The target is a DUF1294 domain-containing protein from Planctomycetota.

Target sequence: MRVNITVAGVYGLMSLITFVAYYLDKRAARLGRPRTPEVTLHVLEIFGGWPGALVAQRLIRHKNAKLSYQFVFWVIVMVHVAGWAMVWKQT

Starting nanobody (VHH) sequence: EVQLVESGGGLVQTGGSLRLSCTASGSIAELDDWGWYRQVPGTQYELVAGIDDDGDIHYEDSVKGRFTISRDNAKNTLYLQMNSLKPEDTGMYYCAGWNDLLSEYSWGQGTQVTVSS

The predicted pose of the binder on its target:
């Protein structure tokens, strides 16, 4: 399947936004300030930010220990992968 | 709603030690990060020590090497071992943590720590 520039751009932008959101959330935790709700992070991941979230989990080492968060995250990833697999199958 | 109950505060001499305890109850979800905050009279709250949801521990510079934070997940209890106490450590100590379900910090009632010279 060929990824067009628009789809690549959306994933790229959302991944950057999501990575920054993870960084700011980790900083908020370190400073004892209001945190970003997990739902908000998951919404960013749903809209194409999950690659940025995955990078952030590895580089910043944030959100990678909580099992409930990880379950929802990987469900989101699996939905994206399945969605692209279905698109490819139909072509 | 999460309820946090602090205990272990009191009056202690300079150079002494106290151990603060914070027990969480009534929680629908585990707190994402736990920490001890203090308010020295006339100042804002400051984070003294905390354990975030990734397990990373951080301390305020003035307490490094003297205070040790730990948690007992089986008892839902957060501890702060305060050694080599100084008069400037005097203040109201609060246990607090981020409750993601409620999108807010849950605060305890506070326990007073007074260090005499």
């Amino acid at each position: 399947m060929r990824v067009n520039i628009t789809v690549a751009g959306v994933y790229g932008l959302m991944s950057l936004i999501t990575f920054v959101a993870y960084y700011l959330d980790k900083r908020a935790a370190r400073l004892g300030r209001p945190r970003t709700p997990e739902v908000t992070l998951h919404v960013l991941e749903i809209f194409g930010g999950w690659p940025g979230a995955l990078v952030a989990q590895r580089l910043i080492r944030h959100k990678n220990a909580k099992l409930s968060y990880q379950f929802v995250f990987w469900v989101i990833v699996m939905v994206h992968v399945a969605g692209w697999a279905m698109v490819w199958k139909q072509t | 709603e999460v309820q946090l109950v602090e205990s272990g505060g009191g009056l202690v001499q300079t150079g002494g030690s106290l151990r603060l305890s914070c027990t969480a109850s009534g929680s629908i979800a585990e707190l994402d990060d736990w920490g001890w905050y203090r308010q020295v009279p006339g100042t804002q709250y400051e984070l003294v020590a905390g354990i975030d949801d990734d397990g990373d521990i951080h301390y305020e510079d003035s307490v490094k090497g003297r205070f040790t934070i730990s948690r007992d997940n089986a008892k839902n209890t957060l501890y702060l071992q305060m050694n080599s106490l100084k008069p400037e450590d005097t203040g109201m100590y609060y246990c607090a943590g981020w409750n993601d379900l409620l999108s807010e910090y849950s605060w305890g009632q506070g326990t007073q720590v007074t260090v005499s010279s």

All structures and binding outcomes here are computed predictions, and none comes from an experiment.

## Round 1: H58Y

H58Y, in CDR2 (numbered sequentially along the chain), makes the nanobody more likely to bind, by the model. His58 rests against target Arg30. Tyr58 keeps that contact, extends it to target Ala29 and hydrogen bonds to target Lys26. The longer ring and its hydroxyl plausibly cover more of this target helix. The design with Tyr58 becomes the baseline.

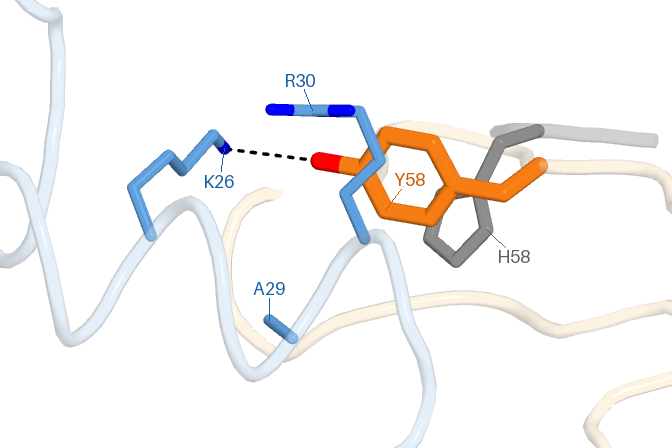
H58Y beside target Lys26, Ala29 and Arg30, with the old side chain gray, the new one orange and target residues blue. The close-ups each come from a single predicted structure, whose polar contacts are dashed; only those that persist from model to model count as bonds in the text.

## Round 2: D56L

With D56L in CDR2, the model finds binding far less likely than for the baseline. Asp56 forms a salt bridge with target Lys26, which leucine cannot do, and the variant has no reliable placement on the target. Negative charge beside this lysine appears important, and Asp56 stays.

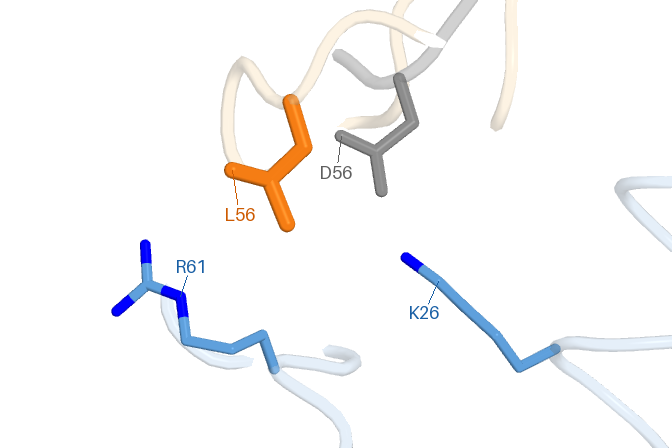
D56L with target Lys26 and Arg61.

## Round 3: D52Y/D53A

The CDR2 pair D52Y/D53A is far less likely to bind, by the model, and is dropped. In the baseline, Asp52 pairs with target Lys26, while Asp53 forms salt bridges with target Arg35 and Lys63. No convincing complex emerges without them. Lost charge or the bulk of tyrosine could be responsible, but the two replacements cannot be judged separately.

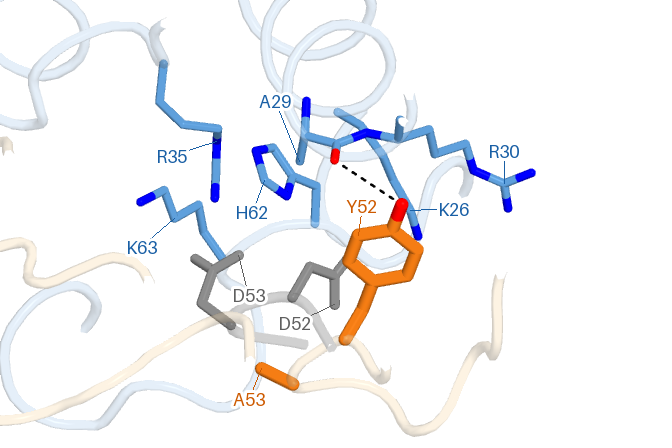
D52Y/D53A among target residues including Lys26, Arg35 and Lys63.

## Round 4: D54E

D54E lowers the predicted likelihood of binding. Asp54, in CDR2, forms a salt bridge with target Lys26, lies against and hydrogen bonds to target His62, and bonds to the backbone of target Lys63. Glu54 instead sits against target Arg61, Asn64 and Ala65, bonding to the backbone from Lys63 to Ala65.

New salt bridges appear elsewhere, but binder Asp53 loses its own with target Arg35 and Lys63. Since the charge is unchanged, the extra length probably upsets the fit of the loop. The baseline keeps Asp54.

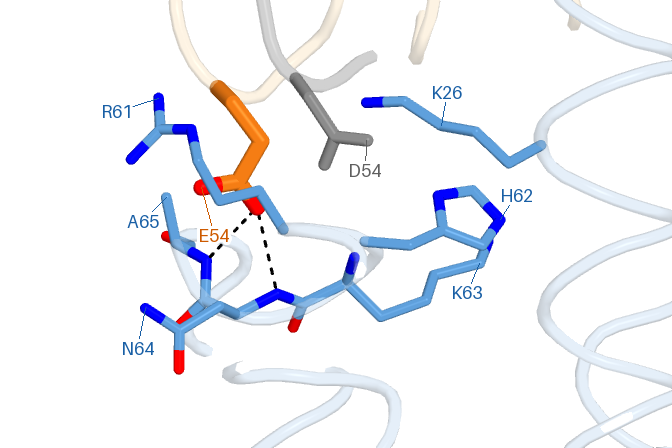
D54E near target Lys26 and the stretch from Arg61 to Ala65.

## Round 5: D53S/D100Y

By the model, D53S/D100Y leaves the nanobody much less likely to bind. Serine cannot replace the salt bridges from Asp53 to target Arg35 and Lys63. In CDR3, tyrosine puts a large ring where Asp100 touches target Glu38 and hydrogen bonds to its backbone. The variant's position on the target is too uncertain to show which change matters more, and neither is kept.

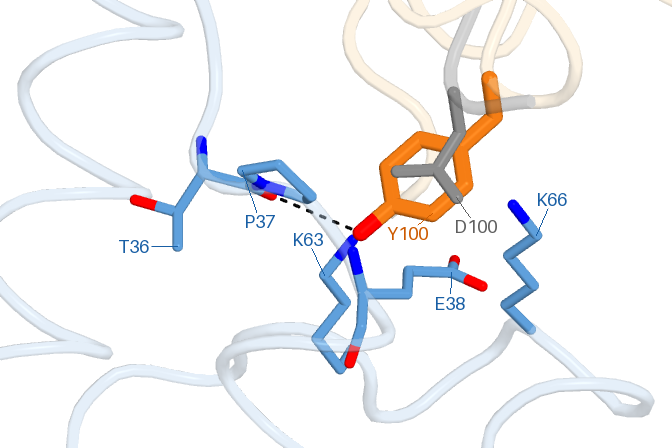
D100Y with target Thr36, Pro37, Glu38, Lys63 and Lys66.

## Round 6: W98N/S103F

Binding is predicted to be less likely with W98N/S103F, both in CDR3. Trp98 lies against target Pro34 and Arg35, whereas Asn98 finds no lasting partner. Ser103 only grazes target Pro37, and Phe103 settles against target Val39. Binder Tyr105 also loses its backbone hydrogen bonds to target Gly32 and Arg33. The new hydrophobic contact apparently fails to offset the losses along this target loop, so the baseline stands.

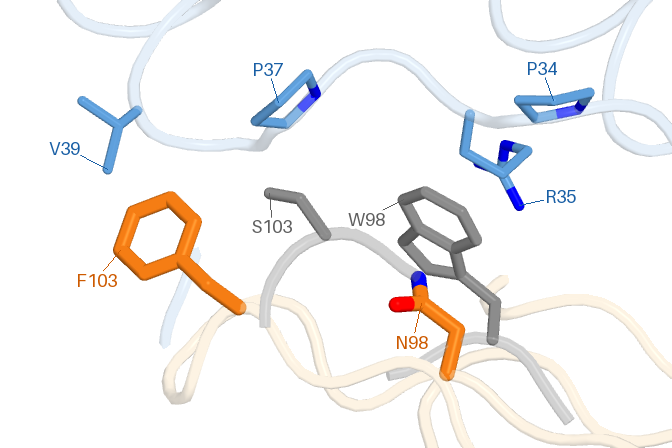
W98N/S103F alongside target Pro34, Arg35, Pro37 and Val39.

## Round 7: D53Q/D100R

The model rates D53Q/D100R less likely to bind than the baseline. Arg100 turns a like-charge pairing with target Glu38 into a salt bridge, pairs with target Asp25 and bonds to the backbone of target Thr36. It also comes close to the target's positive Arg35 and Lys66.

Gln53 only brushes target Arg35 and Lys63, the former partners of Asp53, and binder Tyr58 loses its hydrogen bond to target Lys26. These costs seem to outweigh the new salt bridges, and both replacements are discarded.

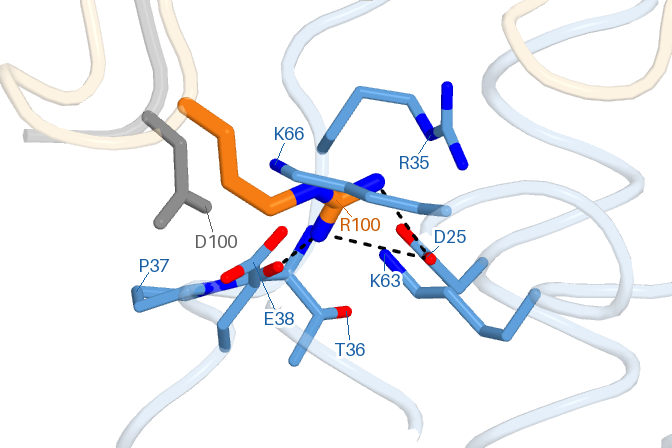
D100R among target residues including Asp25, Arg35, Thr36, Glu38 and Lys66.

## Round 8: D54F

D54F sharply reduces the modelled chance of binding, and Asp54 is retained. Phenylalanine cannot reproduce the aspartate's polar contacts with target Lys26, His62 and Lys63, and no dependable binding geometry is found. Taken with D54E, this suggests that the site needs a side chain that is both short and acidic.

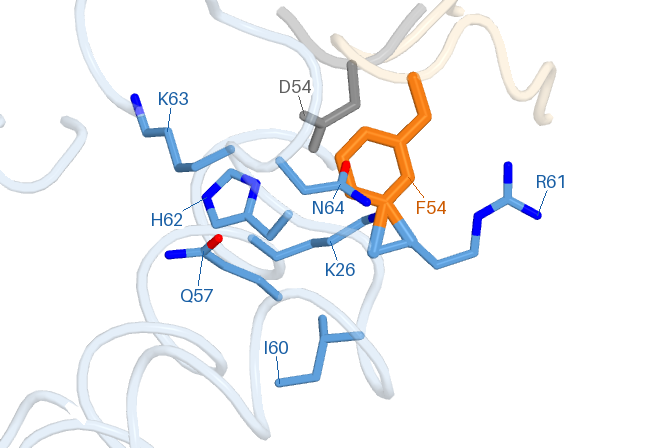
D54F with nearby target residues including Lys26, Arg61, His62 and Lys63.

## Round 9: D32L

With D32L in CDR1, the design is more likely to bind, by the model. Asp32 has a salt bridge with target Lys66 but also sits near the negative target Glu38. Leu32 has neither interaction and only skims target Arg35. With so little new contact, the gain may come from relieving repulsion or from no longer stripping water off a charged group. Leu32 enters the baseline.

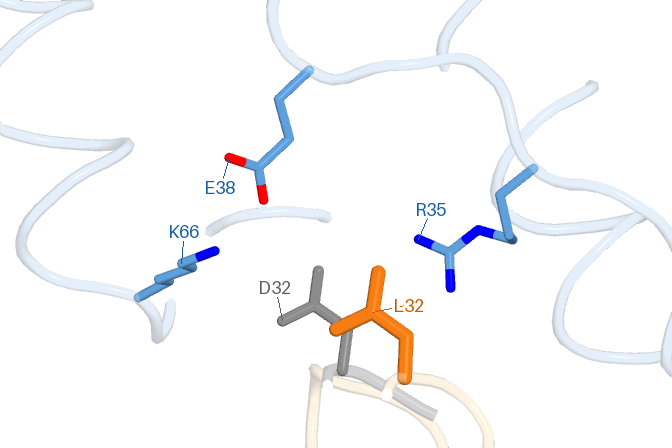
D32L beside target Arg35, Glu38 and Lys66.

## Round 10: D100K/Y105I

D100K/Y105I, in CDR3, makes binding far less likely in the model. Asp100 hydrogen bonds to the backbone of target Glu38. Tyr105 bonds to the backbone of target Gly32 and Arg33 and leans on Arg33 and Pro34. The variant cannot be placed with confidence. Losing tyrosine's ring and hydroxyl is a plausible cause, though the added lysine may also contribute. Neither is carried forward.

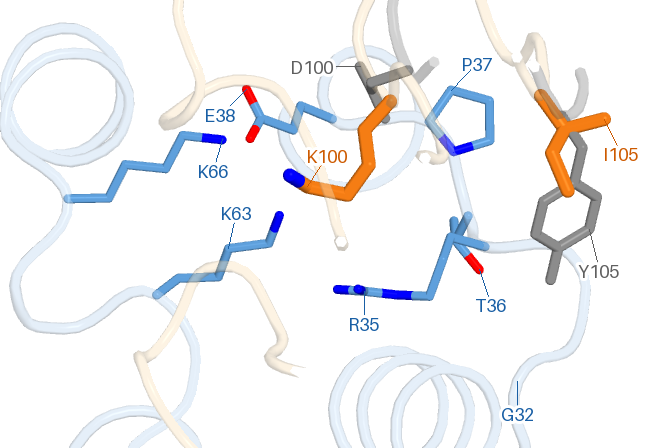
D100K/Y105I with target residues including Gly32, Arg35, Glu38 and Lys66.

## Round 11: L101G

L101G leaves the design about as likely to bind as before, by the model. Neither leucine nor glycine at this CDR3 position stays in contact with the target, which fits the lack of effect. The baseline keeps Leu101.

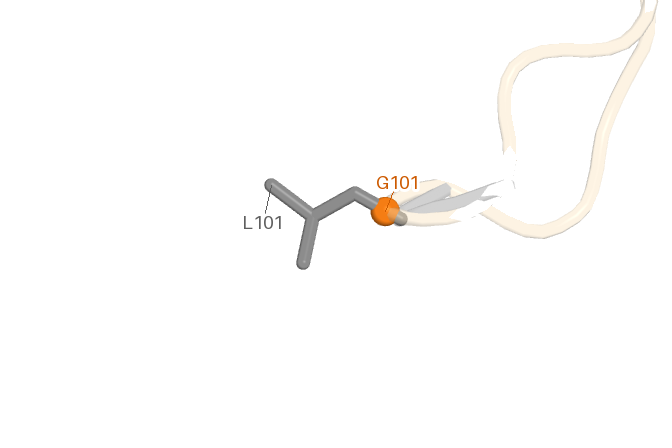
L101G, with no target residue close enough to be drawn.

## Round 12: Y58W/Y105T

The predicted likelihood of binding falls steeply with Y58W/Y105T, and both tyrosines stay. Tryptophan is bulkier than Tyr58 and lacks its hydroxyl, the likely link to target Lys26. Threonine is probably too short to follow target Gly32 to Pro34 as Tyr105 does. No well-defined complex results, and the loss cannot be assigned to either replacement alone.

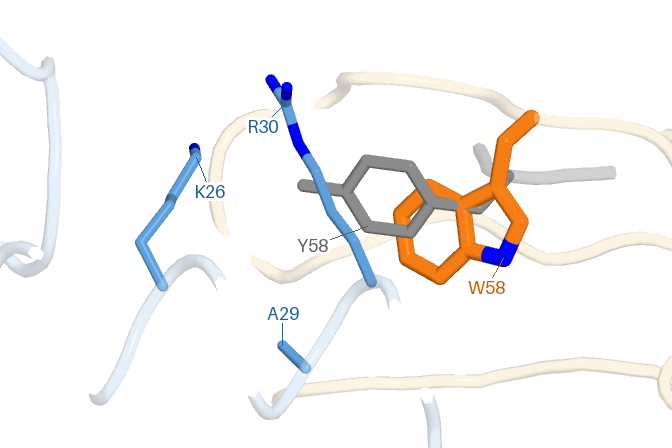
Y58W next to target Lys26, Ala29 and Arg30.

## Round 13: D33S

D33S, in CDR1, gives a design the model considers more likely to bind. Asp33 touches target Ala29 and Arg35 and forms a salt bridge with the arginine. Ser33 holds the same arginine by a hydrogen bond, and binder Leu32 now rests against target Glu38. A small neutral side chain may let the loop settle better while binder Asp53 still supplies a countercharge for the arginine. Ser33 joins the baseline.

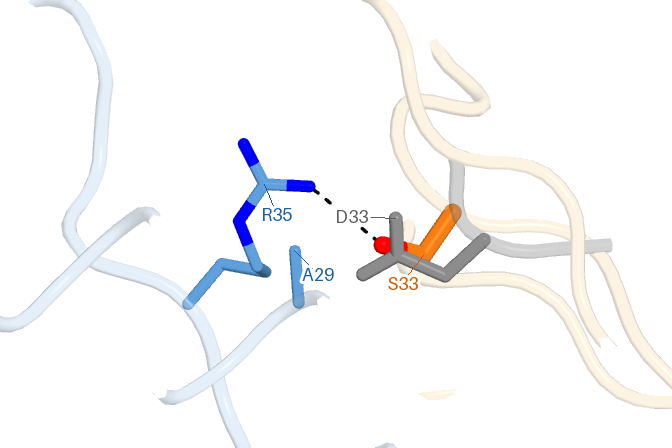
D33S with target Ala29 and Arg35.

## Round 14: L32V

After L32V, the nanobody is less likely to bind, by the model. Leu32 sits against target Glu38, but Val32 makes only glancing contact with that residue and target Arg35. Binder Asp52 also loses touch with target Ala29. Both side chains are uncharged, so leucine's longer reach seems to matter as well. Leu32 remains.

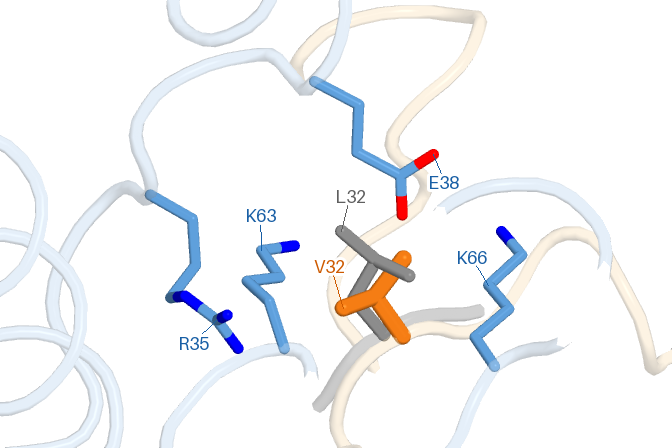
L32V near target Arg35, Glu38, Lys63 and Lys66.

## Round 15: D53E/D100H

The model judges binding less likely with D53E/D100H. Glu53 preserves the salt bridges to target Arg35 and Lys63, with target Asp25 replacing Glu38 as its like-charged neighbour. His100 still touches target Glu38 and hydrogen bonds to target Lys66, but lacks the bond from Asp100 to the Glu38 backbone and the contact with target Pro37.

Packing also shifts around binder Leu32, Asp52 and Tyr105. The missing backbone bond may matter, although this round does not isolate it. The baseline is unchanged.

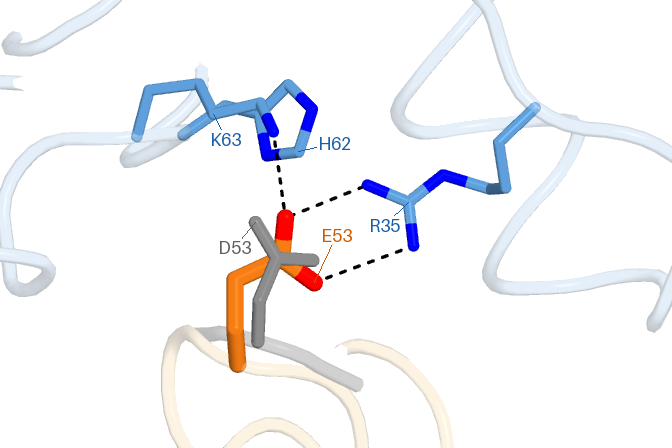
D53E beside target Arg35, His62 and Lys63.

## Round 16: A29Q

A29Q makes no clear difference to the predicted chance of binding. At this CDR1 position, alanine and glutamine alike scarcely reach target Lys66. Binder Leu32 gains a contact with that lysine, to no evident benefit, and the binder keeps Ala29.

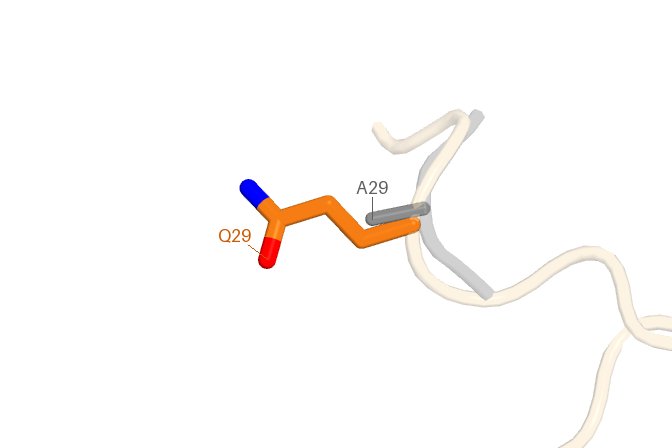
A29Q, with no target residue near enough to appear.

## Round 17: Y58D

Y58D is less likely to bind than the baseline, by the model. Asp58 lies against target Arg30 and forms a salt bridge with it, but gives up tyrosine's hydrogen bond to target Lys26 and contact with target Ala29. Binder Asp52 loses its contact with that alanine too. Tyrosine's reach across the helix appears worth more than another charge pair, so Tyr58 stays.

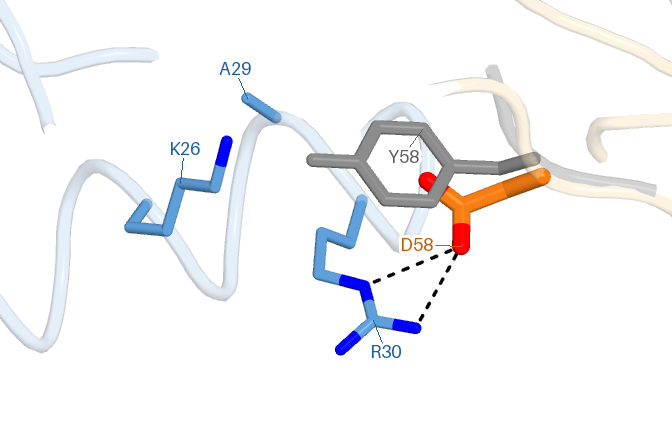
Y58D with target Lys26, Ala29 and Arg30.

## Round 18: L31F/D53E

L31F/D53E raises the modelled likelihood of binding, and both replacements are kept. Glu53 retains the salt bridges to target Arg35 and Lys63 and adds packing against Lys63, though it lies near the negative target Asp25 as well as Glu38. Binder position 31, in CDR1, makes no sustained target contact as leucine or phenylalanine, and binder Tyr105 stops leaning on target Arg33.

The contacts do not clearly explain the gain. Glu53 also features in the unfavourable D53E/D100H pair, and neither it nor Phe31 is tested alone.

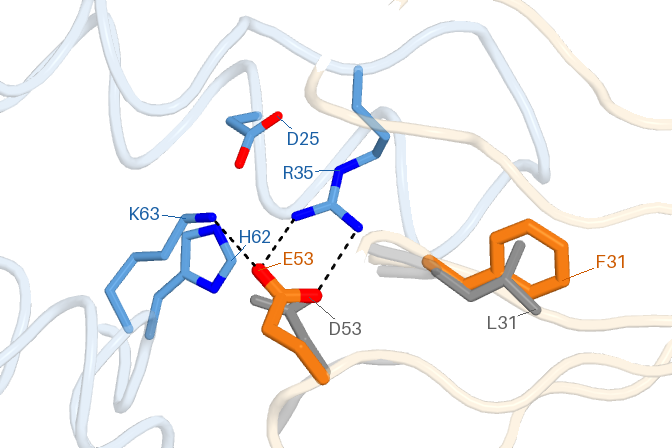
L31F/D53E with target Asp25, Arg35, His62 and Lys63.

## The resulting design

The best design overall carries L31F/D32L/D33S/D53E/H58Y. By the model, it is far more likely to bind than the starting nanobody, and its interface is predicted with confidence.

Final sequence: EVQLVESGGGLVQTGGSLRLSCTASGSIAEFLSWGWYRQVPGTQYELVAGIDEDGDIYYEDSVKGRFTISRDNAKNTLYLQMNSLKPEDTGMYYCAGWNDLLSEYSWGQGTQVTVSS

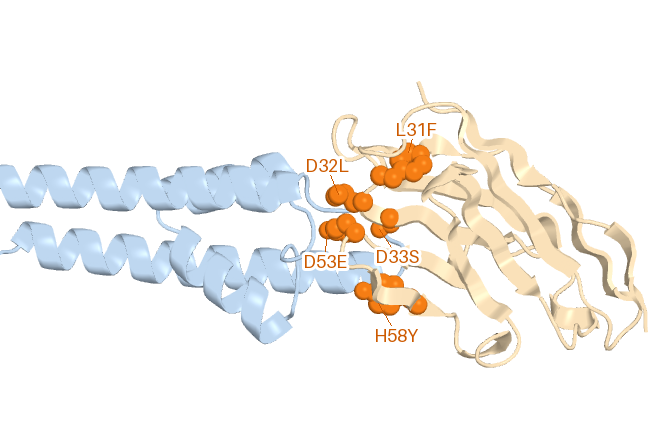
The whole final complex, with the target pale blue, the binder pale orange and side chains that differ from the start as orange spheres.

## What the target wants from a binder

The predictions favor an acidic CDR2 facing the target's basic residues. Binder Asp52, Asp54 and Asp56 gather around target Lys26, while an acid at position 53 pairs with target Arg35 and Lys63. Position 53 can accommodate glutamate, but position 54 does best with the shorter aspartate.

Aromatic side chains are favored around this charged patch: binder Tyr58 on the target helix at Lys26, Ala29 and Arg30, and binder Trp98 and Tyr105 along the target loop from Gly32 to Arg35. Binder Asp100 holds the backbone of target Glu38 despite their like charges. The evidence for positions 52, 53, 98, 100 and 105 comes only from paired replacements. Framework Tyr37 and Leu47 meet the target around Leu31 and Gly32 and are untested.

In CDR1, the predictions prefer neutral side chains to the starting acids, with leucine rather than valine at position 32 and a small hydrogen-bonding serine at position 33. They argue against removing the CDR2 acids, enlarging Asp54 or shrinking the interface aromatics. They also caution against choosing a replacement for a new salt bridge alone when it costs existing packing and hydrogen bonds.